# Recognition of a CNP1-like protein by a minibinder

The target is a CNP1-like family protein from Sphingomonadales, possibly a single domain of it. Its binding site combines strands and loops, with several aspartates lying near nonpolar side chains and a glycine-rich stretch. A 90-residue minibinder meets this surface with two helices.

Target sequence: MTAYSSPGVATLLALATAALAASPAVHTPAPGSPERTAIVKTLHAGDDSAQSRFTFRAFRVLSAGPGAIAYVRAEGPVGTFQAILKRDGQAGWRKIWGEGDGGSNSCEVGARHYAWALQLLRTYTATPDAIFPGIVARTADLRRMAKTEPDTQCVGDLDDGPN

Starting binder sequence: MKEVKVSLNEGKVIFKIRKEGKRLFIDVDIKEKFTRKDVIKIAKVASENFGLTLEEFRKAFNGLVKIKNMAKEKLNEGKVLKESFEVDLS

Modelled complex:
């Protein structure tokens, strides 16, 4: 037991822990880059009409070993939406979670939807807010409101995730 | 009177849409959940067949999203949604 609990390793692990907490792999792909084009193509589902054109307010990608996770927030002709996309190696991108304007769902349904996303992002990073800004606080708020305001509409139109 | 039928999920999700003046009349028979992308497809079919303006398209889309959320509530209760709706485009 004692031979493997090295004090010097603990010191180096403390420095490495601080470096890992920085989440240095999160990036925003440049417009027109292959990575961004592939994600945008997935969001359109091959539909490039004016009704599907988006203005991105957030576009964040985290590379994670053989795969990647992306978060986007965008505005389009039918309102705003946000989404999480996943890439598994060579398989390309898939949208796996979404929320958009034009609907209403209870705080309880919203809490489940956001908690699912938070749990997913934690498999990729110790700092989920770096990819999805505000997700930790939003999930906590929805859980609290689900208990205190069970009839309130808290989130918009939900896709994928646990739904 | 022109009626547009959109069938999704091997017939488990059916929309029948008519336009009279500035109103859409929408009959649904929904046995499965469907997505926001599916709502965009339905709204686009309505837009193409009825010549909707961009503002009318937005209003049609919003009405269809409300139907989607009502369908989800019914399906979570183990029921189906078979009802008629109106959407004001004006």

All structures and binding effects described here are computed, and none is measured by experiment.

## Helix 2 and the aspartate pair

The first design makes the binder changes Phe57→Asn and Lys72→Ser, both in helix 2. Phe57 rests on the target's Val78, while Lys72 only grazes its Asn105, Leu158 and Asn163. The pair is predicted to be damaging relative to the starting design. No reliable binding arrangement emerges. Losing the nonpolar cover over Val78 is a plausible cause, but the two changes cannot be separated.

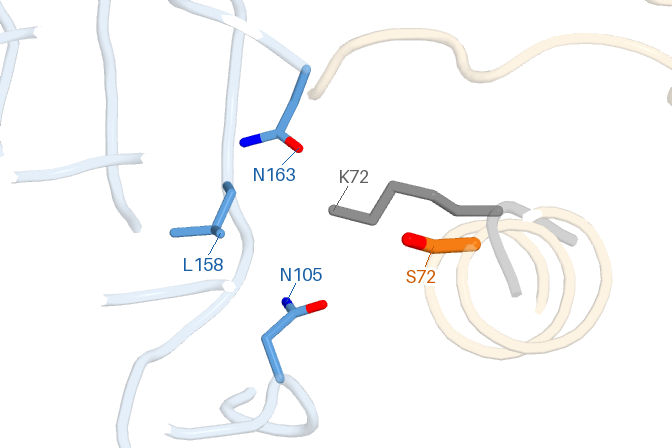
Lys72→Ser beside target Asn105, Leu158 and Asn163, with the old side chain gray, the new one orange and target residues blue. Dashes in these pictures mark polar contacts in a single prediction; the text counts only contacts that most of the models share.

Arg36→Asn alters helix 1 of the binder. The arginine lies against target Gly100, forms a salt bridge with Asp157 and hydrogen-bonds to the backbone of Asp101, while its own backbone bonds to Asp159. This change is predicted to be severely damaging, and the binder cannot be placed with confidence. Asparagine is probably too short to span the surface that arginine covers.

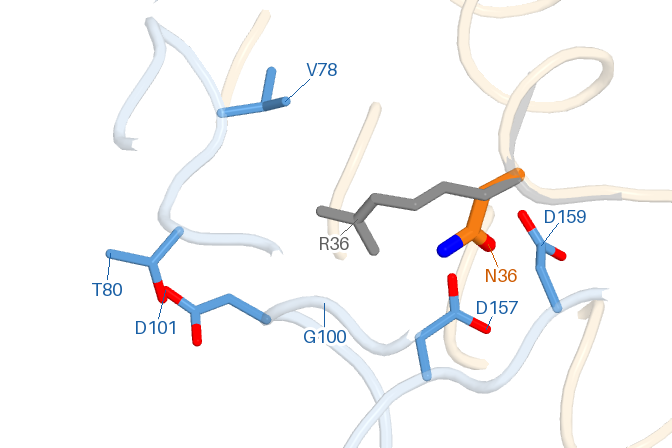
Arg36→Asn, laid onto the earlier design's pose, with target Gly100, Asp101, Asp157 and Asp159.

Arg36→Tyr replaces the same arginine, and its bridge to target Asp157, with an aromatic ring. The prediction is again severely damaging, with no dependable pose. Tyrosine's bulk apparently does not make up for the arginine's interactions.

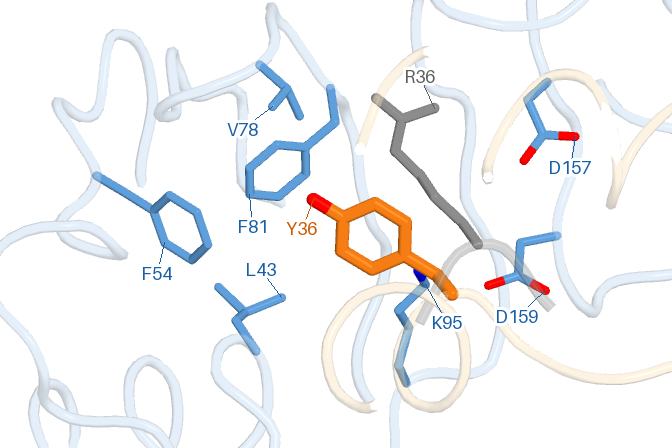
Arg36→Tyr among target Phe54, Val78, Phe81, Asp157 and Asp159.

The next design combines Lys37→Glu in helix 1 with Phe57→Glu and Val65→Asn in helix 2. On the target, Lys37 bonds to the Thr42 backbone and touches Ala45, Phe57 covers Val78, and Val65 meets Gly102 and Asp157. Together the changes are predicted to be highly damaging, so the starting design remains the best so far. The pose is uncertain, but adding negative charge near an acidic site while removing nonpolar contacts is likely to be costly.

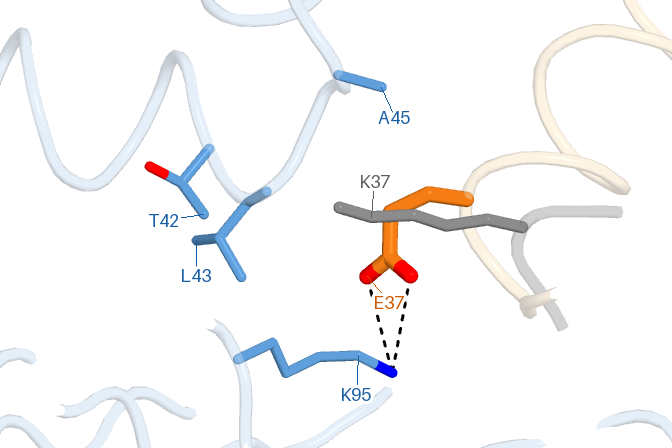
Lys37→Glu near target Thr42, Leu43, Ala45 and Lys95.

## The contact faces of both helices

Ile40→Gln in helix 1 accompanies Val65→Ile. The binder's Ile40 has no consistent partner, whereas Val65 sits against target Gly102 and Asp157. This design is predicted to be advantageous, and both changes are carried forward. Gln40 hydrogen-bonds to target Ser52, Ile65 keeps the valine's partners, and binder Asn69 gains a hydrogen bond to Asp157. The benefit could come from the new polar contacts, fuller packing by isoleucine, or both.

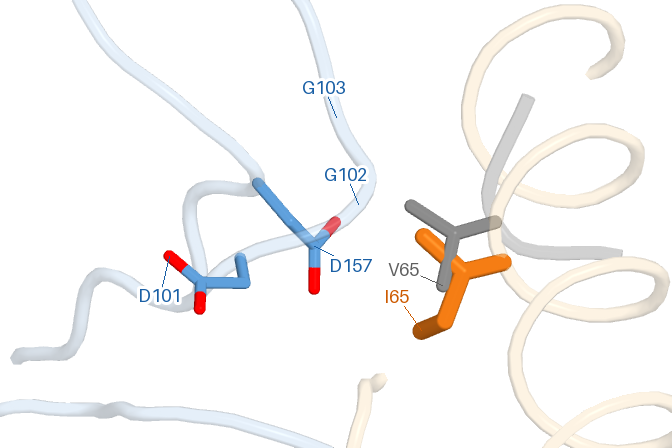
Val65→Ile beside target Asp101, Gly102, Gly103 and Asp157.

On this background come Lys37→Thr, Phe57→His and Lys68→His. Lys37 touches target Ala45, and Phe57 touches Gln51 and Val78. Lys68, in helix 2, forms salt bridges with target Asp157 and Asp159 and bonds to the Leu158 backbone. The combination is predicted to be damaging and is dropped. Thr37 makes only glancing contacts, His57 loses Val78, and His68 offers just a hydrogen bond to Asp157, which loses its bond to binder Asn69. Weaker charge pairing probably contributes, although no change is isolated.

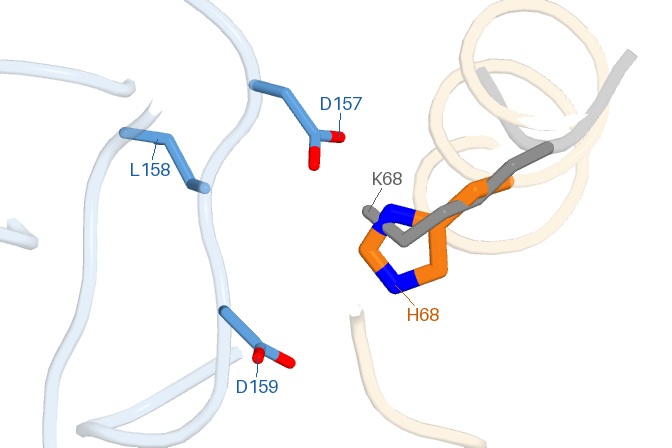
Lys68→His with target Asp157, Leu158 and Asp159.

Lys37→Leu, made alone, replaces the lysine that leans on target Ala45. It is predicted to be strongly advantageous and gives the best design so far. Leu37 nestles against target His44 and Ala45, and binder Gln40 gains a bond to the backbone of target Gln51. The position seems to reward nonpolar packing, which leucine supplies without the cost of drawing a charge out of water.

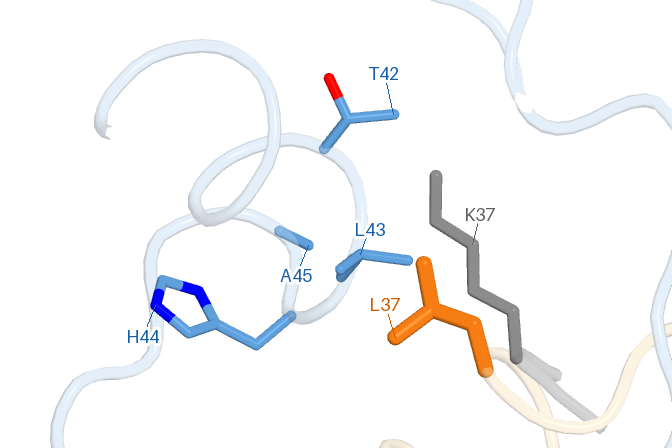
Lys37→Leu against target Thr42, Leu43, His44 and Ala45.

## The target's Asp47 loop

With Leu37 in place, Lys44→Ser shortens a helix 1 residue that lies along target Asp47, forms a salt bridge with it and hydrogen-bonds to Ser49. The change is predicted to be severely damaging. Ser44 makes only a hydrogen bond to Asp47. Binder Leu37 shifts from target His44 and Ala45 to Leu43 and Lys95, and binder Asn69 loses a bond to target Asn105. The lost salt bridge may matter, as may the wider rearrangement.

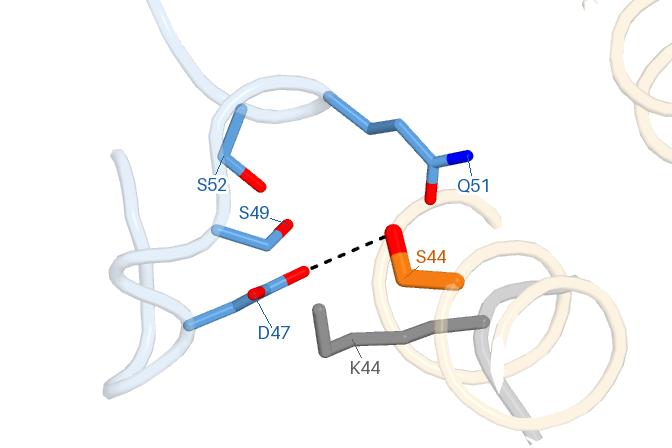
Lys44→Ser near target Asp47, Ser49, Gln51 and Ser52.

Another design pairs the same Lys44→Ser with Phe57→Leu, replacing the ring that contacts target Gln51 and Val78. It is predicted to be tolerated, roughly matching the best design so far without replacing it. Ser44 again bonds to Asp47, Leu57 keeps the ring's partners, and binder Arg36 gains a salt bridge to target Asp101 and a bond to the Thr80 backbone. Leu57 thus appears to offset the cost of Ser44, perhaps by letting the binder settle differently.

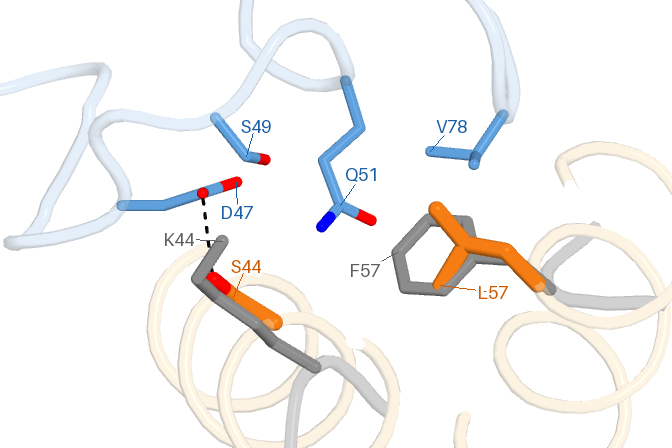
Lys44→Ser and Phe57→Leu with target Asp47, Ser49, Gln51 and Val78.

## The target's Val78 and glycine-rich stretch

Arg36→Lys and Arg58→Lys both preserve positive charge. Arg36 reaches target Gly100, Asp101, Asp157 and Asp159, while Arg58, in helix 2, touches Pro77 and bonds to its backbone. The pair is predicted to be highly damaging, and no trustworthy pose results. Charge alone seems insufficient at one or both positions, possibly because lysine lacks arginine's flat, hydrogen-bonding guanidinium group.

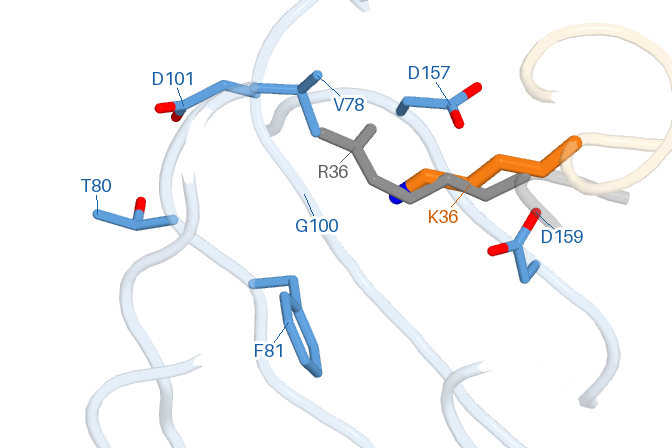
Arg36→Lys amid target Gly100, Asp101, Asp157 and Asp159.

Phe61→His exchanges a helix 2 ring that rests on target Val78. The change is predicted to be tolerated, with little difference either way, and is not kept. His61 still meets Val78, suggesting that a smaller, more polar ring can serve here.

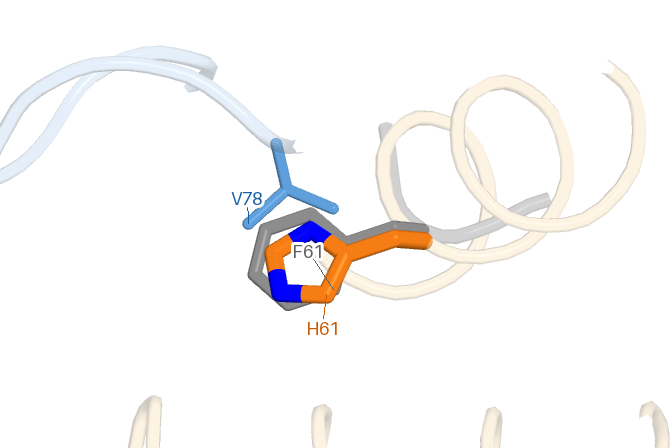
Phe61→His next to target Val78.

Arg36→Lys with Lys44→Arg swaps the binder's basic residues that pair with target Asp157 and Asp47, respectively. The swap is predicted to be severely damaging and leaves the binding geometry unresolved. Lys36 is a reasonable suspect, but Arg44 may contribute.

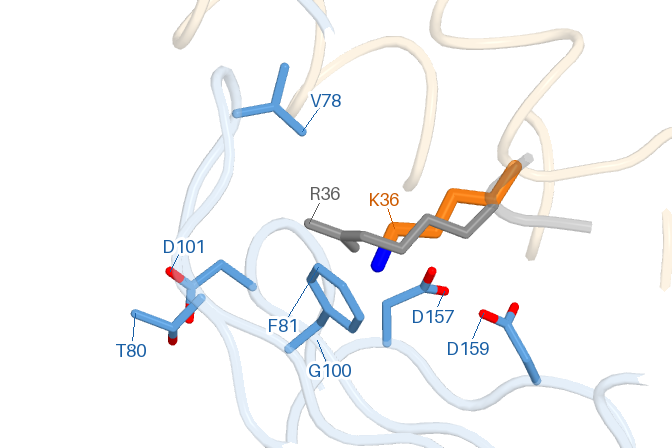
Arg36→Lys with target Val78, Phe81, Asp101 and Asp157.

A further design joins Arg36→Lys to Lys44→Gly and Phe57→His, altering residues that engage target Asp157, Asp47 and Val78, respectively. It too is predicted to be highly damaging. Without a credible pose the cause is uncertain, though glycine both removes a charged side chain and tends to loosen helices.

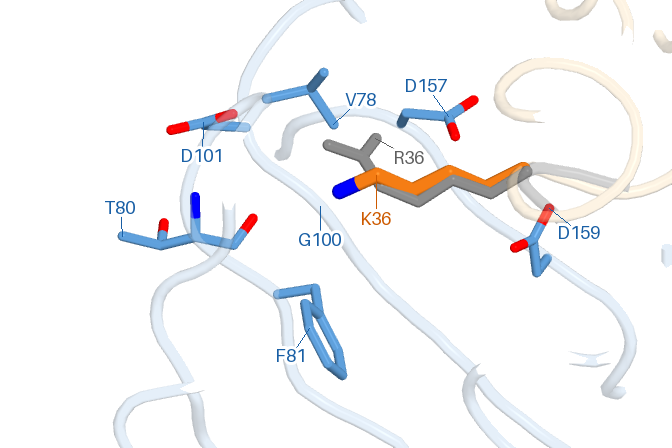
Arg36→Lys near target Thr80, Gly100, Asp157 and Asp159.

Leu54→Gly, Ile65→Glu and Lys68→Gln all fall in helix 2. Leu54 brushes target Gln51 and Pro77, Ile65 lies on Gly102 and Asp157, and Lys68 bridges Asp157 and Asp159. The prediction is severely damaging, and the new contacts cannot be assigned reliably. Adding an acid and removing a base beside the aspartates probably creates repulsion, and glycine may weaken the helix.

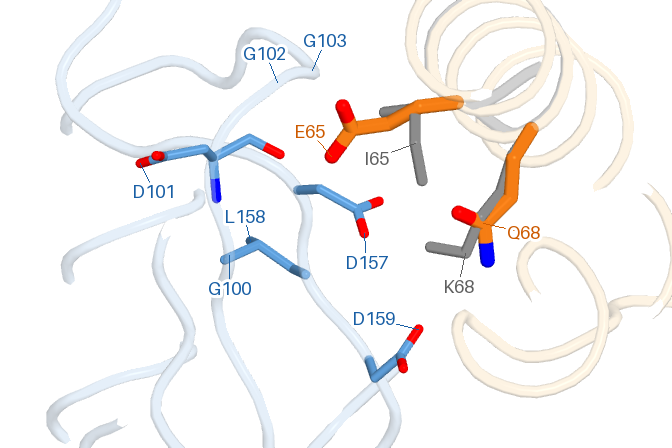
Ile65→Glu and Lys68→Gln, laid onto the earlier design's pose, with target Gly102, Asp157, Leu158 and Asp159.

Thr35→Ser, Arg36→Trp and Asn62→Arg come together. The binder's loop residue Thr35 touches target Asp159, Arg36 lies on Gly100 and pairs with Asp157, and Asn62 in helix 2 skims Val78. This design is predicted to be advantageous and becomes the best so far.

Trp36 gives up the salt bridge but retains the hydrogen bonds to the Asp101 backbone and to Asp159, and it spreads over target Val78, Gly79, Phe81, Gly100 and Asp157. Binder Leu37 moves from target His44 and Ala45 to Leu43, Phe54 and Phe81. Ser35 makes only slight contact and Arg62 has no stable partner. Tryptophan, with a broader ring than tyrosine and a differently placed hydrogen-bond donor, is the likeliest contributor, but its effect is not isolated.

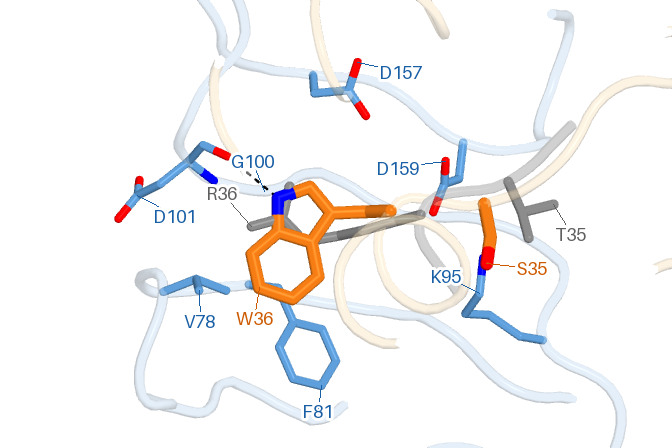
Arg36→Trp and Thr35→Ser with target Val78, Phe81, Lys95, Gly100, Asp101, Asp157 and Asp159.

Glu32→Met, Lys44→Ser and Phe61→His are made on that background. Glu32, in a binder loop, has no lasting contact, Lys44 pairs with target Asp47 and touches Gln51, and Phe61 rests on Val78. The combination is predicted to be damaging. Met32 remains unengaged, His61 keeps Val78, and Ser44 bonds to the Gln51 backbone, while binder Lys41 comes against Asp47. Loss of the salt bridge, with no Leu57 to offset it, is a plausible reason, though the other changes may share responsibility.

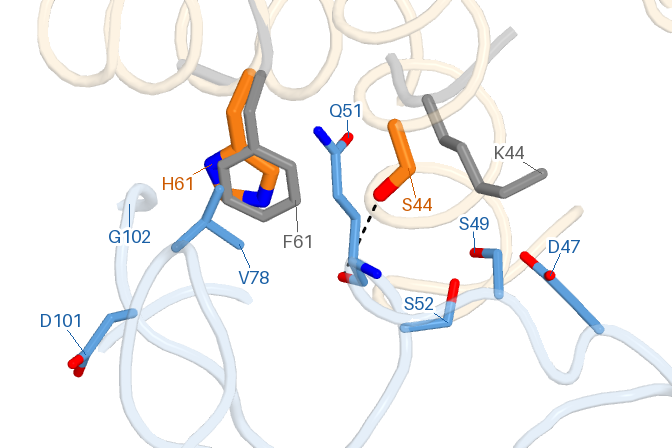
Lys44→Ser and Phe61→His with target Asp47, Gln51 and Val78.

## The whole interface

The best design overall carries Thr35→Ser, Arg36→Trp, Lys37→Leu, Ile40→Gln, Asn62→Arg and Val65→Ile. Together these are predicted to be strongly advantageous over the start, and the interface is modelled with confidence.

Final binder sequence: MKEVKVSLNEGKVIFKIRKEGKRLFIDVDIKEKFSWLDVQKIAKVASENFGLTLEEFRKAFRGLIKIKNMAKEKLNEGKVLKESFEVDLS

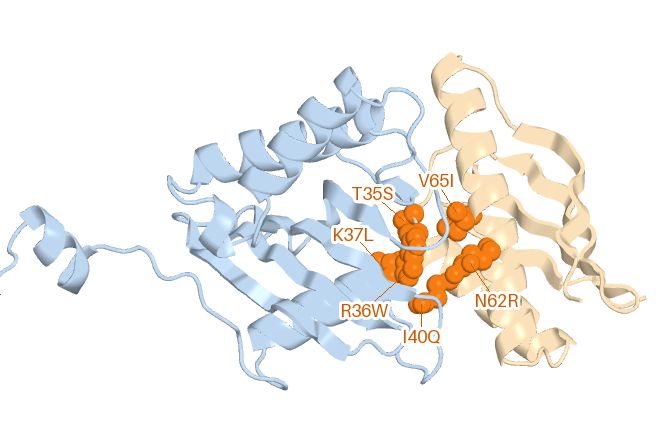
The final complex, with the target pale blue, the binder pale orange and side chains that differ from the start as orange spheres.

The predictions favor a binder with a nonpolar center flanked by positive charge. On helix 1, Trp36 covers the target's Val78, Phe81 and Gly100 while keeping its hydrogen bonds. Leucine at 37, the clearest single gain, meets target Leu43, Phe54 and Phe81, with binder Gln40 packing nearby. On helix 2, the favored arrangement has a nonpolar residue at 57 and a ring at 61 over target Val78, and isoleucine at 65 against Gly102. Around this center, binder Lys44 pairs with target Asp47, Lys68 pairs with Asp157 and Asp159, and Arg58 bonds to the Pro77 backbone.

The predictions disfavor asparagine or tyrosine at binder position 36, and serine at 44 unless Leu57 accompanies it. Evidence from combined changes also argues against lysine at 36, polar residues at 57, acids at 37 or 65, loss of the charge at 68, and glycine within the contact helices.